The target is a DUF7352 domain-containing protein from an archaeon.

Target sequence: MKIFKYELKITDYQSLYLFEGAKILHIAEQDGKLFLWALVNPVAKHSWTVKIRIVGKGDSFNDIEEFPDFLGTAIMRSGSLVFHVFANLETKKQ

Starting nanobody binder, numbered sequentially along the chain: QVQLQESGGGLVQAGGSLRLSCAASGSSIEIYPTGWYRQAPGKQREFVAISAGEETYYAGSVKGRFTISRDNAKNTVYLQMNSLEPEDTAVYYCNVPKPRGDYWGQGTQVTVSA

The two are predicted to dock like this:
């Protein structure tokens, strides 16, 4: 297993394609960009789709049932920008 | 749907270099893990290299000799192969692992002569 870093775009919705069985570890700012760290098996045969929702301070968040898994809060620009990152961690097509 | 096309294979003497390309069409591969596998005659397909997120990872047998890279503007992944040995002779495949199955190119032959 290895720890990989993934840049997240600052946008309301995006998908991240991790290796199957990945464990998300942390959300943080680095050098003005938003990153996600995950523990991965880089030789896994399949990927895992993680749907991500980013919510800014004061923004509406009416779709929490679709993004029930809280990943963390990134504090950027010395506190002037705050982003809350949610996901749907189920890998299914059920 | 992603379609993958490998190119850049050929015949090269031991110690030589080749650069393989994997051009993708249908959708961007920037957000997917993308890598290289190889299969020599009579052997199982084996992992060579992968690029995902901000990271790369290599099989021990090629680390230090091979370099994977991306050009997202061209929707292409490369494998720079240096210090080639006869044991590197194989068909090289580009691969994108997907949640339901995965996508493979048709392969490009690399032959390294002594």
């Amino acid at each position: 297993m290895k720890i990989f870093k993934y840049e997240l775009k600052i946008t309301d919705y995006q998908s991240l394609y991790l290796f199957e069985g990945a464990k998300i570890l942390h959300i943080a700012e680095q050098d003005g960009k938003l990153f996600l760290w995950a523990l991965v098996n880089p030789v896994a045969k399949h990927s895992w789709t993680v749907k991500i929702r980013i919510v800014g301070k004061g923004d509406s968040f009416n779709d929490i049932e679709e993004f029930p898994d809280f990943l963390g809060t990134a504090i950027m620009r010395s506190g002037s920008l705050v982003f809350h990152v949610f996901a749907n961690l189920e890998t299914k097509k059920q | 749907q992603v379609q993958l096309q490998e190119s850049g294979g050929g015949l090269v003497q031991a110690g030589g270099s080749l650069r393989l390309s994997c051009a993708a069409s249908g959708s961007s591969i920037e957000i997917y893990p993308t890598g290289w596998y190889r299969q020599a005659p009579g052997k199982q397909r084996e992992f060579v290299a992968i690029s995902a997120g901000e990271e790369t990872y290599y099989a021990g047998s090629v680390k230090g000799r091979f370099t994977i890279s991306r050009d997202n503007a061209k929707n292409t992944v490369y494998l720079q192969m240096n210090s080639l040995e006869p044991e590197d002779t194989a068909v090289y495949y580009c691969n994108v692992p997907k949640p339901r199955g995965d996508y493979w190119g048709q392969g490009t032959q690399v032959t390294v002569s002594a």

All structures and binding outcomes here are computed predictions, with no assay behind them.

## Variant 1

Predicted affinity following Glu54 to Leu, in the binder's CDR2, turns out higher. Both residues pack against target Lys5 and Phe35 and share a backbone hydrogen bond with Lys5. Glutamate also sits near the negative charge of target Glu7, so leucine probably helps by removing repulsion. This variant becomes the template, the best design so far, against which new mutations are judged.

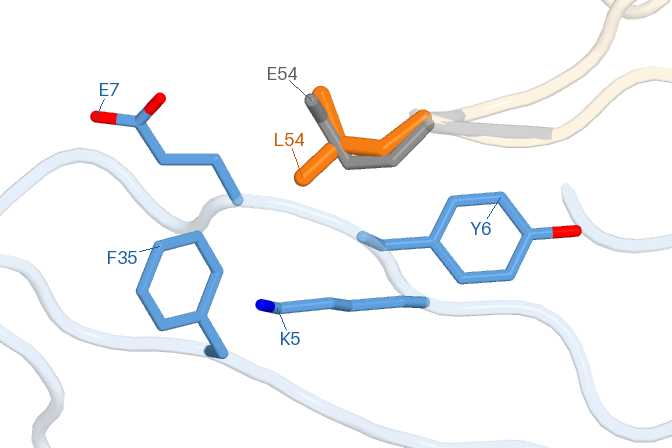
Glu54 to Leu, with the old side chain gray, the new one orange, and target Lys5, Tyr6, Glu7 and Phe35 blue. Dashes in these pictures mark polar contacts in a single prediction; only those that persist from model to model count as bonds in the text.

## Variant 2

Pro33 to Thr in CDR1, with Leu54 to His, likely makes the binder much looser than the template. No reliable bound structure emerges. Proline packs against target Phe19 and Ser47, and leucine against Lys5 and Phe35. More polar replacements may suit these contacts poorly, but their effects cannot be separated.

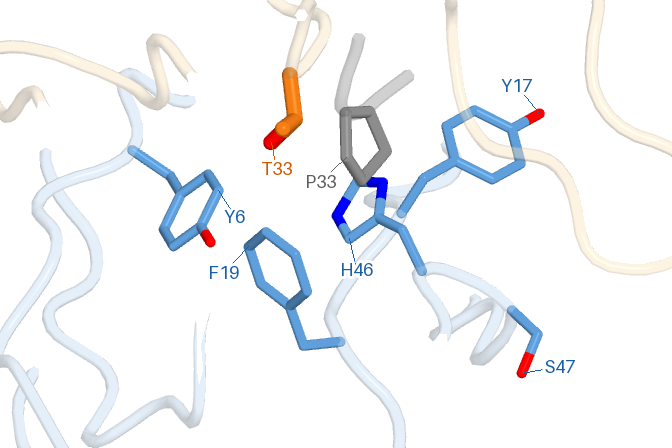
Pro33 to Thr, near target Tyr17, Phe19 and Ser47.

## Variant 3

Here Tyr57 to Pro, in CDR2, is examined. Predicted binding is greatly diminished, and the binder's placement becomes uncertain. The tyrosine lies against target Lys2, Phe4 and Pro42, a surface that proline is probably too small to cover.

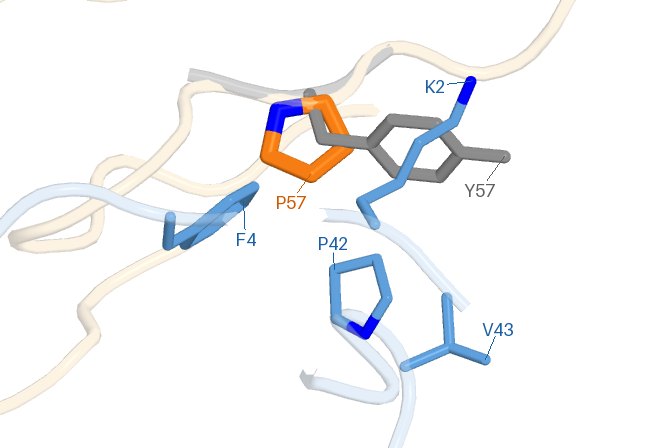
Tyr57 to Pro, overlaid on the template's pose beside target Lys2, Phe4 and Pro42.

## Variant 4

Leu54 to Ser with Tyr57 to Pro is expected to weaken the complex severely. Again there is no dependable pose. Serine offers less surface to target Lys5 and Phe35, but Pro57 is this damaging alone, so little is learned about position 54.

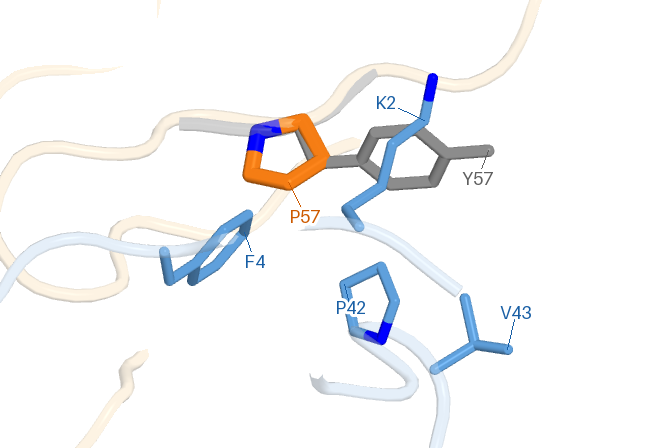
Tyr57 to Pro, superimposed on the template's pose near target Lys2, Phe4, Pro42 and Val43.

## Variant 5

The predicted affinity of the Gly53 to Leu variant comes out far behind the template's, with no trustworthy pose. This CDR2 glycine only grazes target Lys5 and Tyr6. A side chain here may crowd the target strand or distort the neighboring binder backbone that bonds to Lys5.

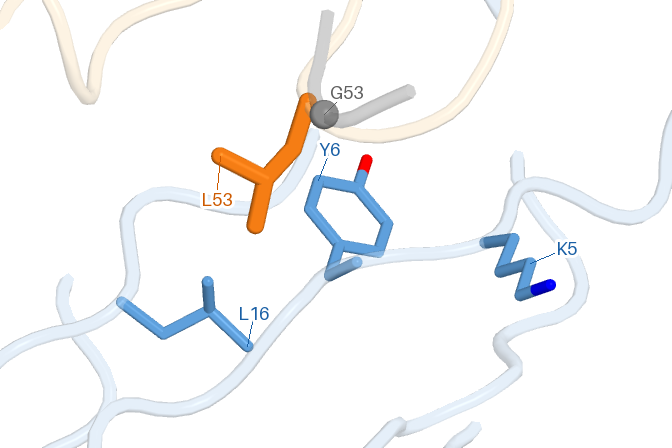
Gly53 to Leu, overlaid on the template's pose beside target Lys5, Tyr6 and Leu16.

## Variant 6

The computed affinity conferred by Asp102 to Gln, in CDR3, exceeds the template's. Aspartate hardly reaches target Lys45, whereas the longer glutamine packs against it. That contact seems to be worth more than a negative charge near the lysine. Gln102 joins the template.

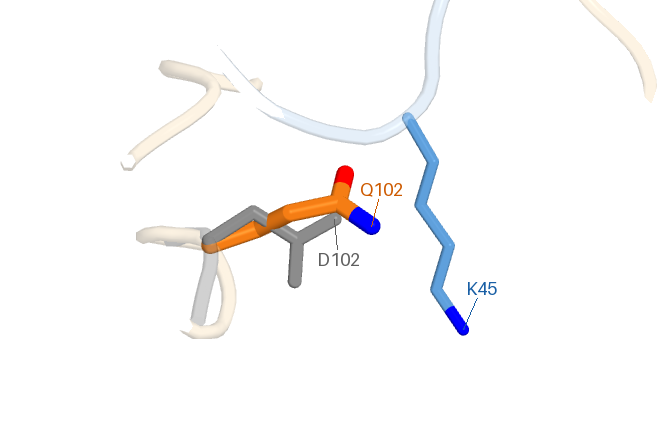
Asp102 to Gln, beside target Lys45.

## Variant 7

Modelled affinity following Tyr57 to Gly and Gly101 to Ser turns out far lower, and the pose is unresolved. Glycine removes the ring that lies against target Lys2, Pro42 and Val43. Serine might disturb the CDR3 backbone hydrogen bond from Gly101 to target His46. Either could be responsible.

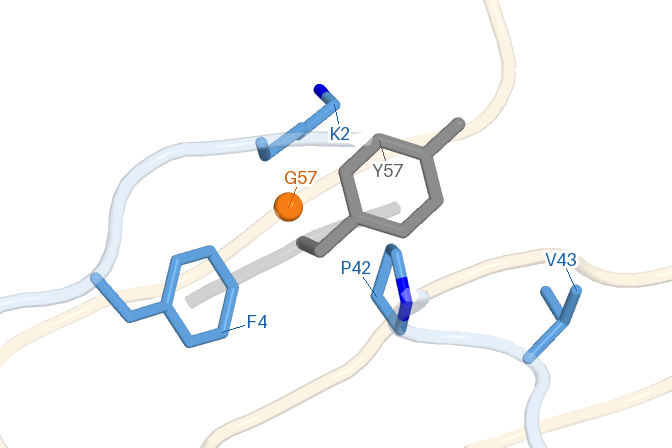
Tyr57 to Gly, among target Lys2, Phe4, Pro42 and Val43.

## Variant 8

Ile31 to Pro, in CDR1, likely makes the binder neither tighter nor looser. Both residues rest on target Tyr17, suggesting that a compact nonpolar side chain is enough. The template keeps Ile31.

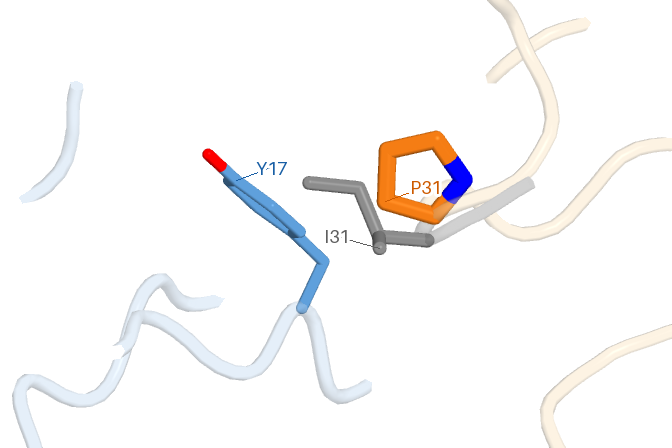
Ile31 to Pro, beside target Tyr17.

## Variant 9

Here Tyr32 to Phe, also in CDR1, is examined. Predicted binding is essentially unaffected. Either ring packs against target Tyr17, so the binder's hydroxyl appears dispensable. Tyr32 stays.

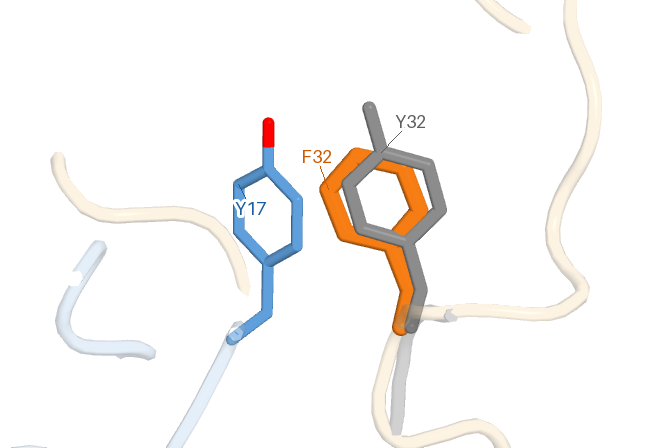
Tyr32 to Phe, beside target Tyr17.

## Variant 10

Glu55 to Asp in CDR2, with Lys98 to Met in CDR3, is expected to strengthen the complex. The shorter aspartate stops packing against target Lys5 but keeps a hydrogen bond to its backbone and contact with Phe4. Methionine preserves the binder's backbone bonds to target His46 and Ser47. These contacts do not explain the gain, and neither mutation can be credited alone. Both enter the template.

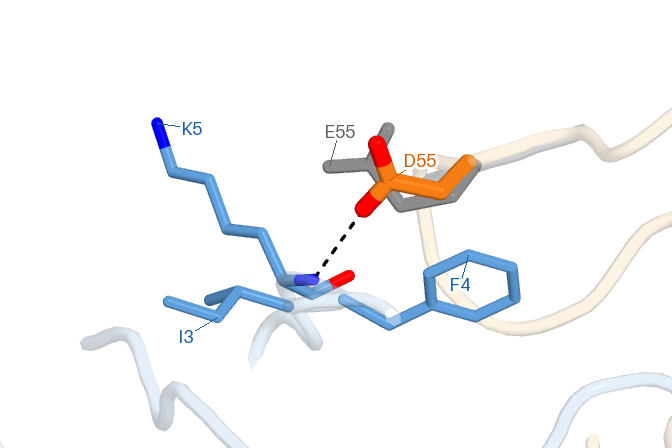
Glu55 to Asp, along target Ile3, Phe4 and Lys5.

## Variant 11

With Tyr32 to Glu and Leu54 to Glu, predicted affinity comes out far behind the template's. Glu32 makes no lasting target contact, and Glu54 brings negative charge back beside target Glu7. The pose shifts: binder Ile31 and Pro33 also leave target Tyr17, and binder Met98 loses its bond to His46. Lost packing and renewed repulsion probably both contribute.

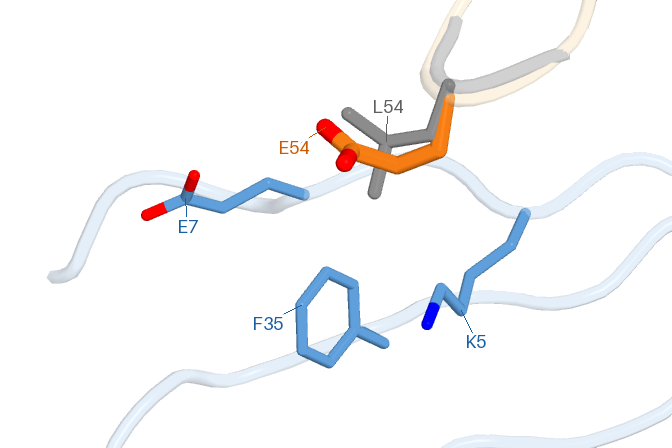
Leu54 to Glu, near target Lys5, Glu7 and Phe35.

## Variant 12

The modelled affinity conferred by Tyr32 to Pro and Leu54 to Pro trails the template's badly, and no convincing complex forms. One mutation removes a ring from target Tyr17. The other removes a backbone NH, which could break the pairing with target Lys5. Their shares are unknown.

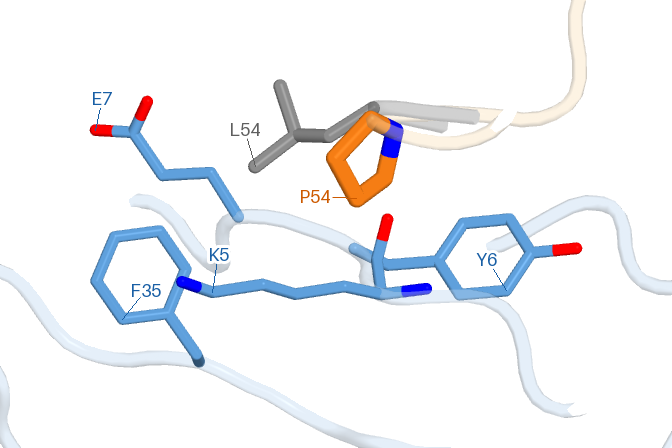
Leu54 to Pro, laid over the template's pose near target Lys5, Glu7 and Phe35.

## Variant 13

Predicted affinity following Tyr32 to Arg and Ile50 to Lys turns out much lower. Arginine still packs against target Tyr17. In CDR2, lysine trades isoleucine's packing on target Phe19 and Pro42 for a hydrogen bond to Pro42's backbone. Binder Tyr57 also loses target Val43, and binder Met98 its bond to His46. Charge on a nonpolar patch is a plausible cause, though Lys50 is not tested alone.

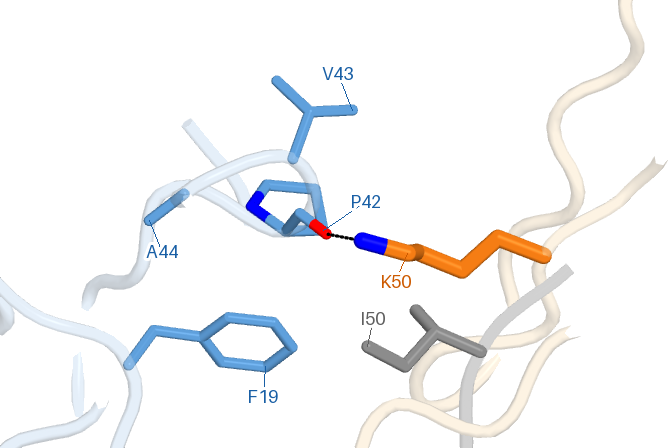
Ile50 to Lys, beside target Phe19, Pro42, Val43 and Ala44.

## Variant 14

Pro97 to Tyr with Gln102 to Gly, both in CDR3, likely makes a looser binder. Tyrosine keeps proline's contact with target His46, packs against Phe19 and Ser47, and bonds to Ala44's backbone. However, the backbone bonds from binder positions 97 and 98 to target His46 and Ser47 disappear, and glycine gives up target Lys45. Binder Pro99 replaces Pro33 against target Tyr17. The gains apparently fail to cover the losses.

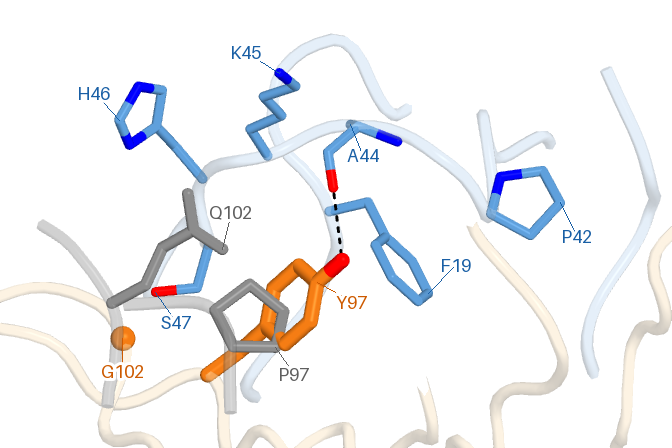
Pro97 to Tyr and Gln102 to Gly, around target Phe19, Ala44, Lys45, His46 and Ser47.

## Variant 15

Here Pro97 to Lys is examined. Predicted binding is about unchanged. Lysine swaps proline's contacts with target His46 and Ser47 for packing on Phe19 and Lys45 and a bond to Ala44's backbone. The loop rearranges much as in variant 14, but binder Met98 forms a different bond to target Ser47, and binder Gln102 bonds to Lys45's backbone. These may compensate here. The template retains Pro97.

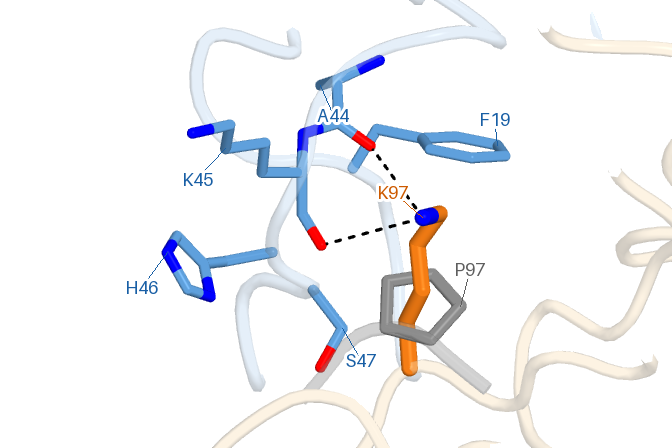
Pro97 to Lys, among target Phe19, Ala44, Lys45, His46 and Ser47.

## Variant 16

Ala52 to Leu with Asp55 to Glu, both in CDR2, is expected to weaken the complex sharply. No pose is well supported. Alanine fits against target Phe4 and Phe19, where leucine may lack room. Earlier templates accommodate Glu55 beside target Phe4 and Lys5, making Leu52 the likelier cause.

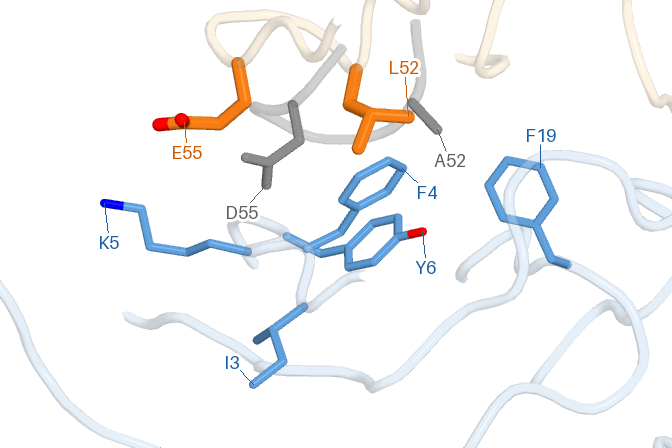
Ala52 to Leu and Asp55 to Glu, near target Phe4, Lys5 and Phe19.

## Variant 17

Tyr32 to Phe is tried again, now with Asp55 and Met98 present, and its predicted affinity comes out about even with the template's. The ring still lies against target Tyr17, consistent with a dispensable hydroxyl. Tyr32 remains.

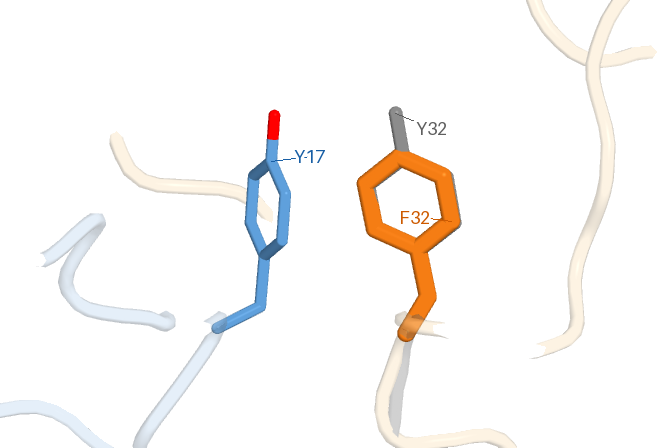
Tyr32 to Phe, next to target Tyr17.

## Variant 18

The computed affinity conferred by Tyr32 to Asn and Gly53 to Glu trails the template's. Asparagine only brushes target Tyr17. Glutamate packs against target Tyr6 but approaches the like-charged Glu7. Binder Leu54 also gains Tyr6 while losing its backbone bond to Lys5, and binder Pro33 and Ala52 lose target Tyr17 and Phe19, respectively. A side chain at 53 may displace the loop, though Asn32 could share the blame.

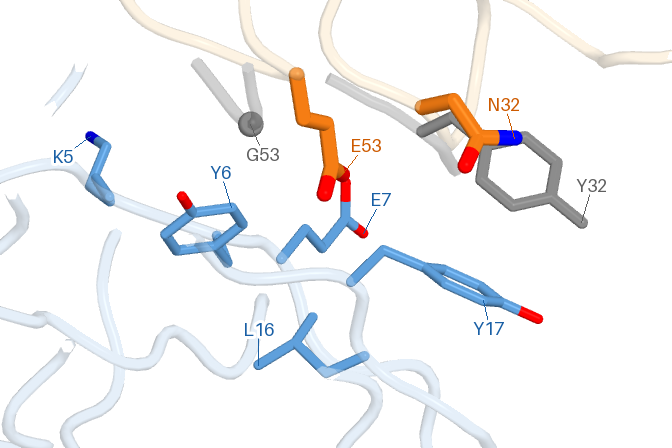
Gly53 to Glu and Tyr32 to Asn, near target Lys5, Tyr6, Glu7 and Tyr17.

## Variant 19

Predicted affinity following Asp55 to Tyr turns out far lower, with no credible pose. Aspartate, like glutamate before it, packs against target Phe4 and hydrogen-bonds to Lys5's backbone. A bulky ring probably cannot reproduce that geometry.

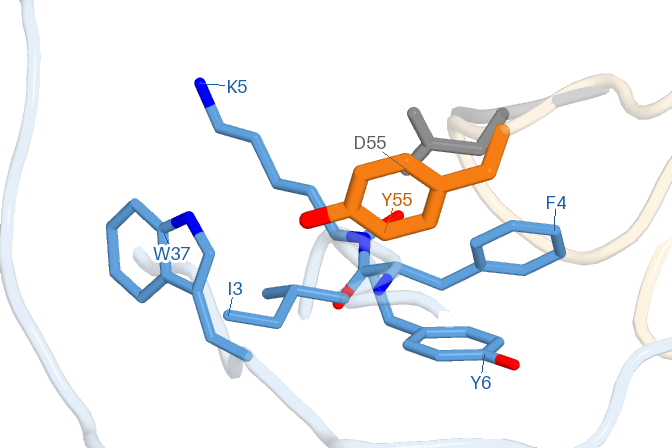
Asp55 to Tyr, overlaid on the template's pose along target Ile3, Phe4, Lys5 and Tyr6.

## What the predictions favor

The best design is variant 10, which carries Glu54 to Leu, Glu55 to Asp, Lys98 to Met and Asp102 to Gln. It has a confidently modelled interface and is predicted to bind far better than the starting nanobody.

Final sequence: QVQLQESGGGLVQAGGSLRLSCAASGSSIEIYPTGWYRQAPGKQREFVAISAGLDTYYAGSVKGRFTISRDNAKNTVYLQMNSLEPEDTAVYYCNVPMPRGQYWGQGTQVTVSA

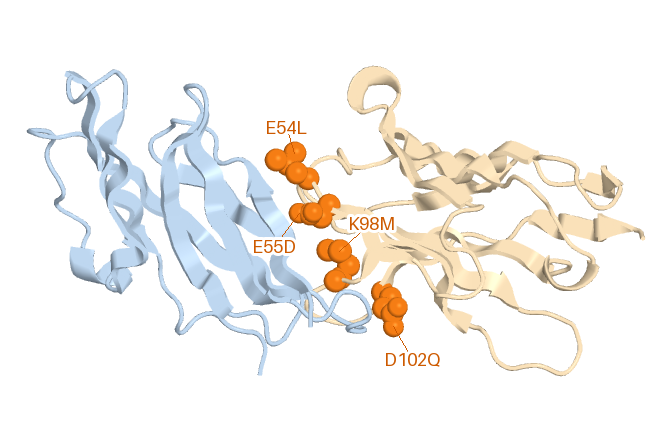
The final complex, with the target pale blue, the binder pale orange, and side chains that differ from the start as orange spheres.

CDR2 appears to carry much of the interface. The predictions favor nonpolar Ile50 against target Phe19 and Pro42, small Ala52 against Phe4 and Phe19, and glycine at 53. Along the target's Lys5 strand, they favor leucine at binder position 54, with its backbone bond intact, and a carboxylate at 55. Binder Tyr57 supplies a broad ring for target Lys2, Pro42 and Val43.

CDR1 covers target Tyr17, accepting isoleucine or proline at 31 and either tyrosine or phenylalanine at 32, while binder Pro33 also meets Phe19. CDR3 holds target His46 and Ser47 largely through backbone bonds from binder positions 97, 98 and 101. Lysine is tolerated at 97, and glutamine at 102 is favored for reaching target Lys45.

The predictions argue against negative charge near target Glu7, bulk at binder positions 53 and 55, and proline at 57. Enlarging Ala52, charging position 50 and removing the ring at 32 also look unfavorable, although that evidence comes only from paired mutations.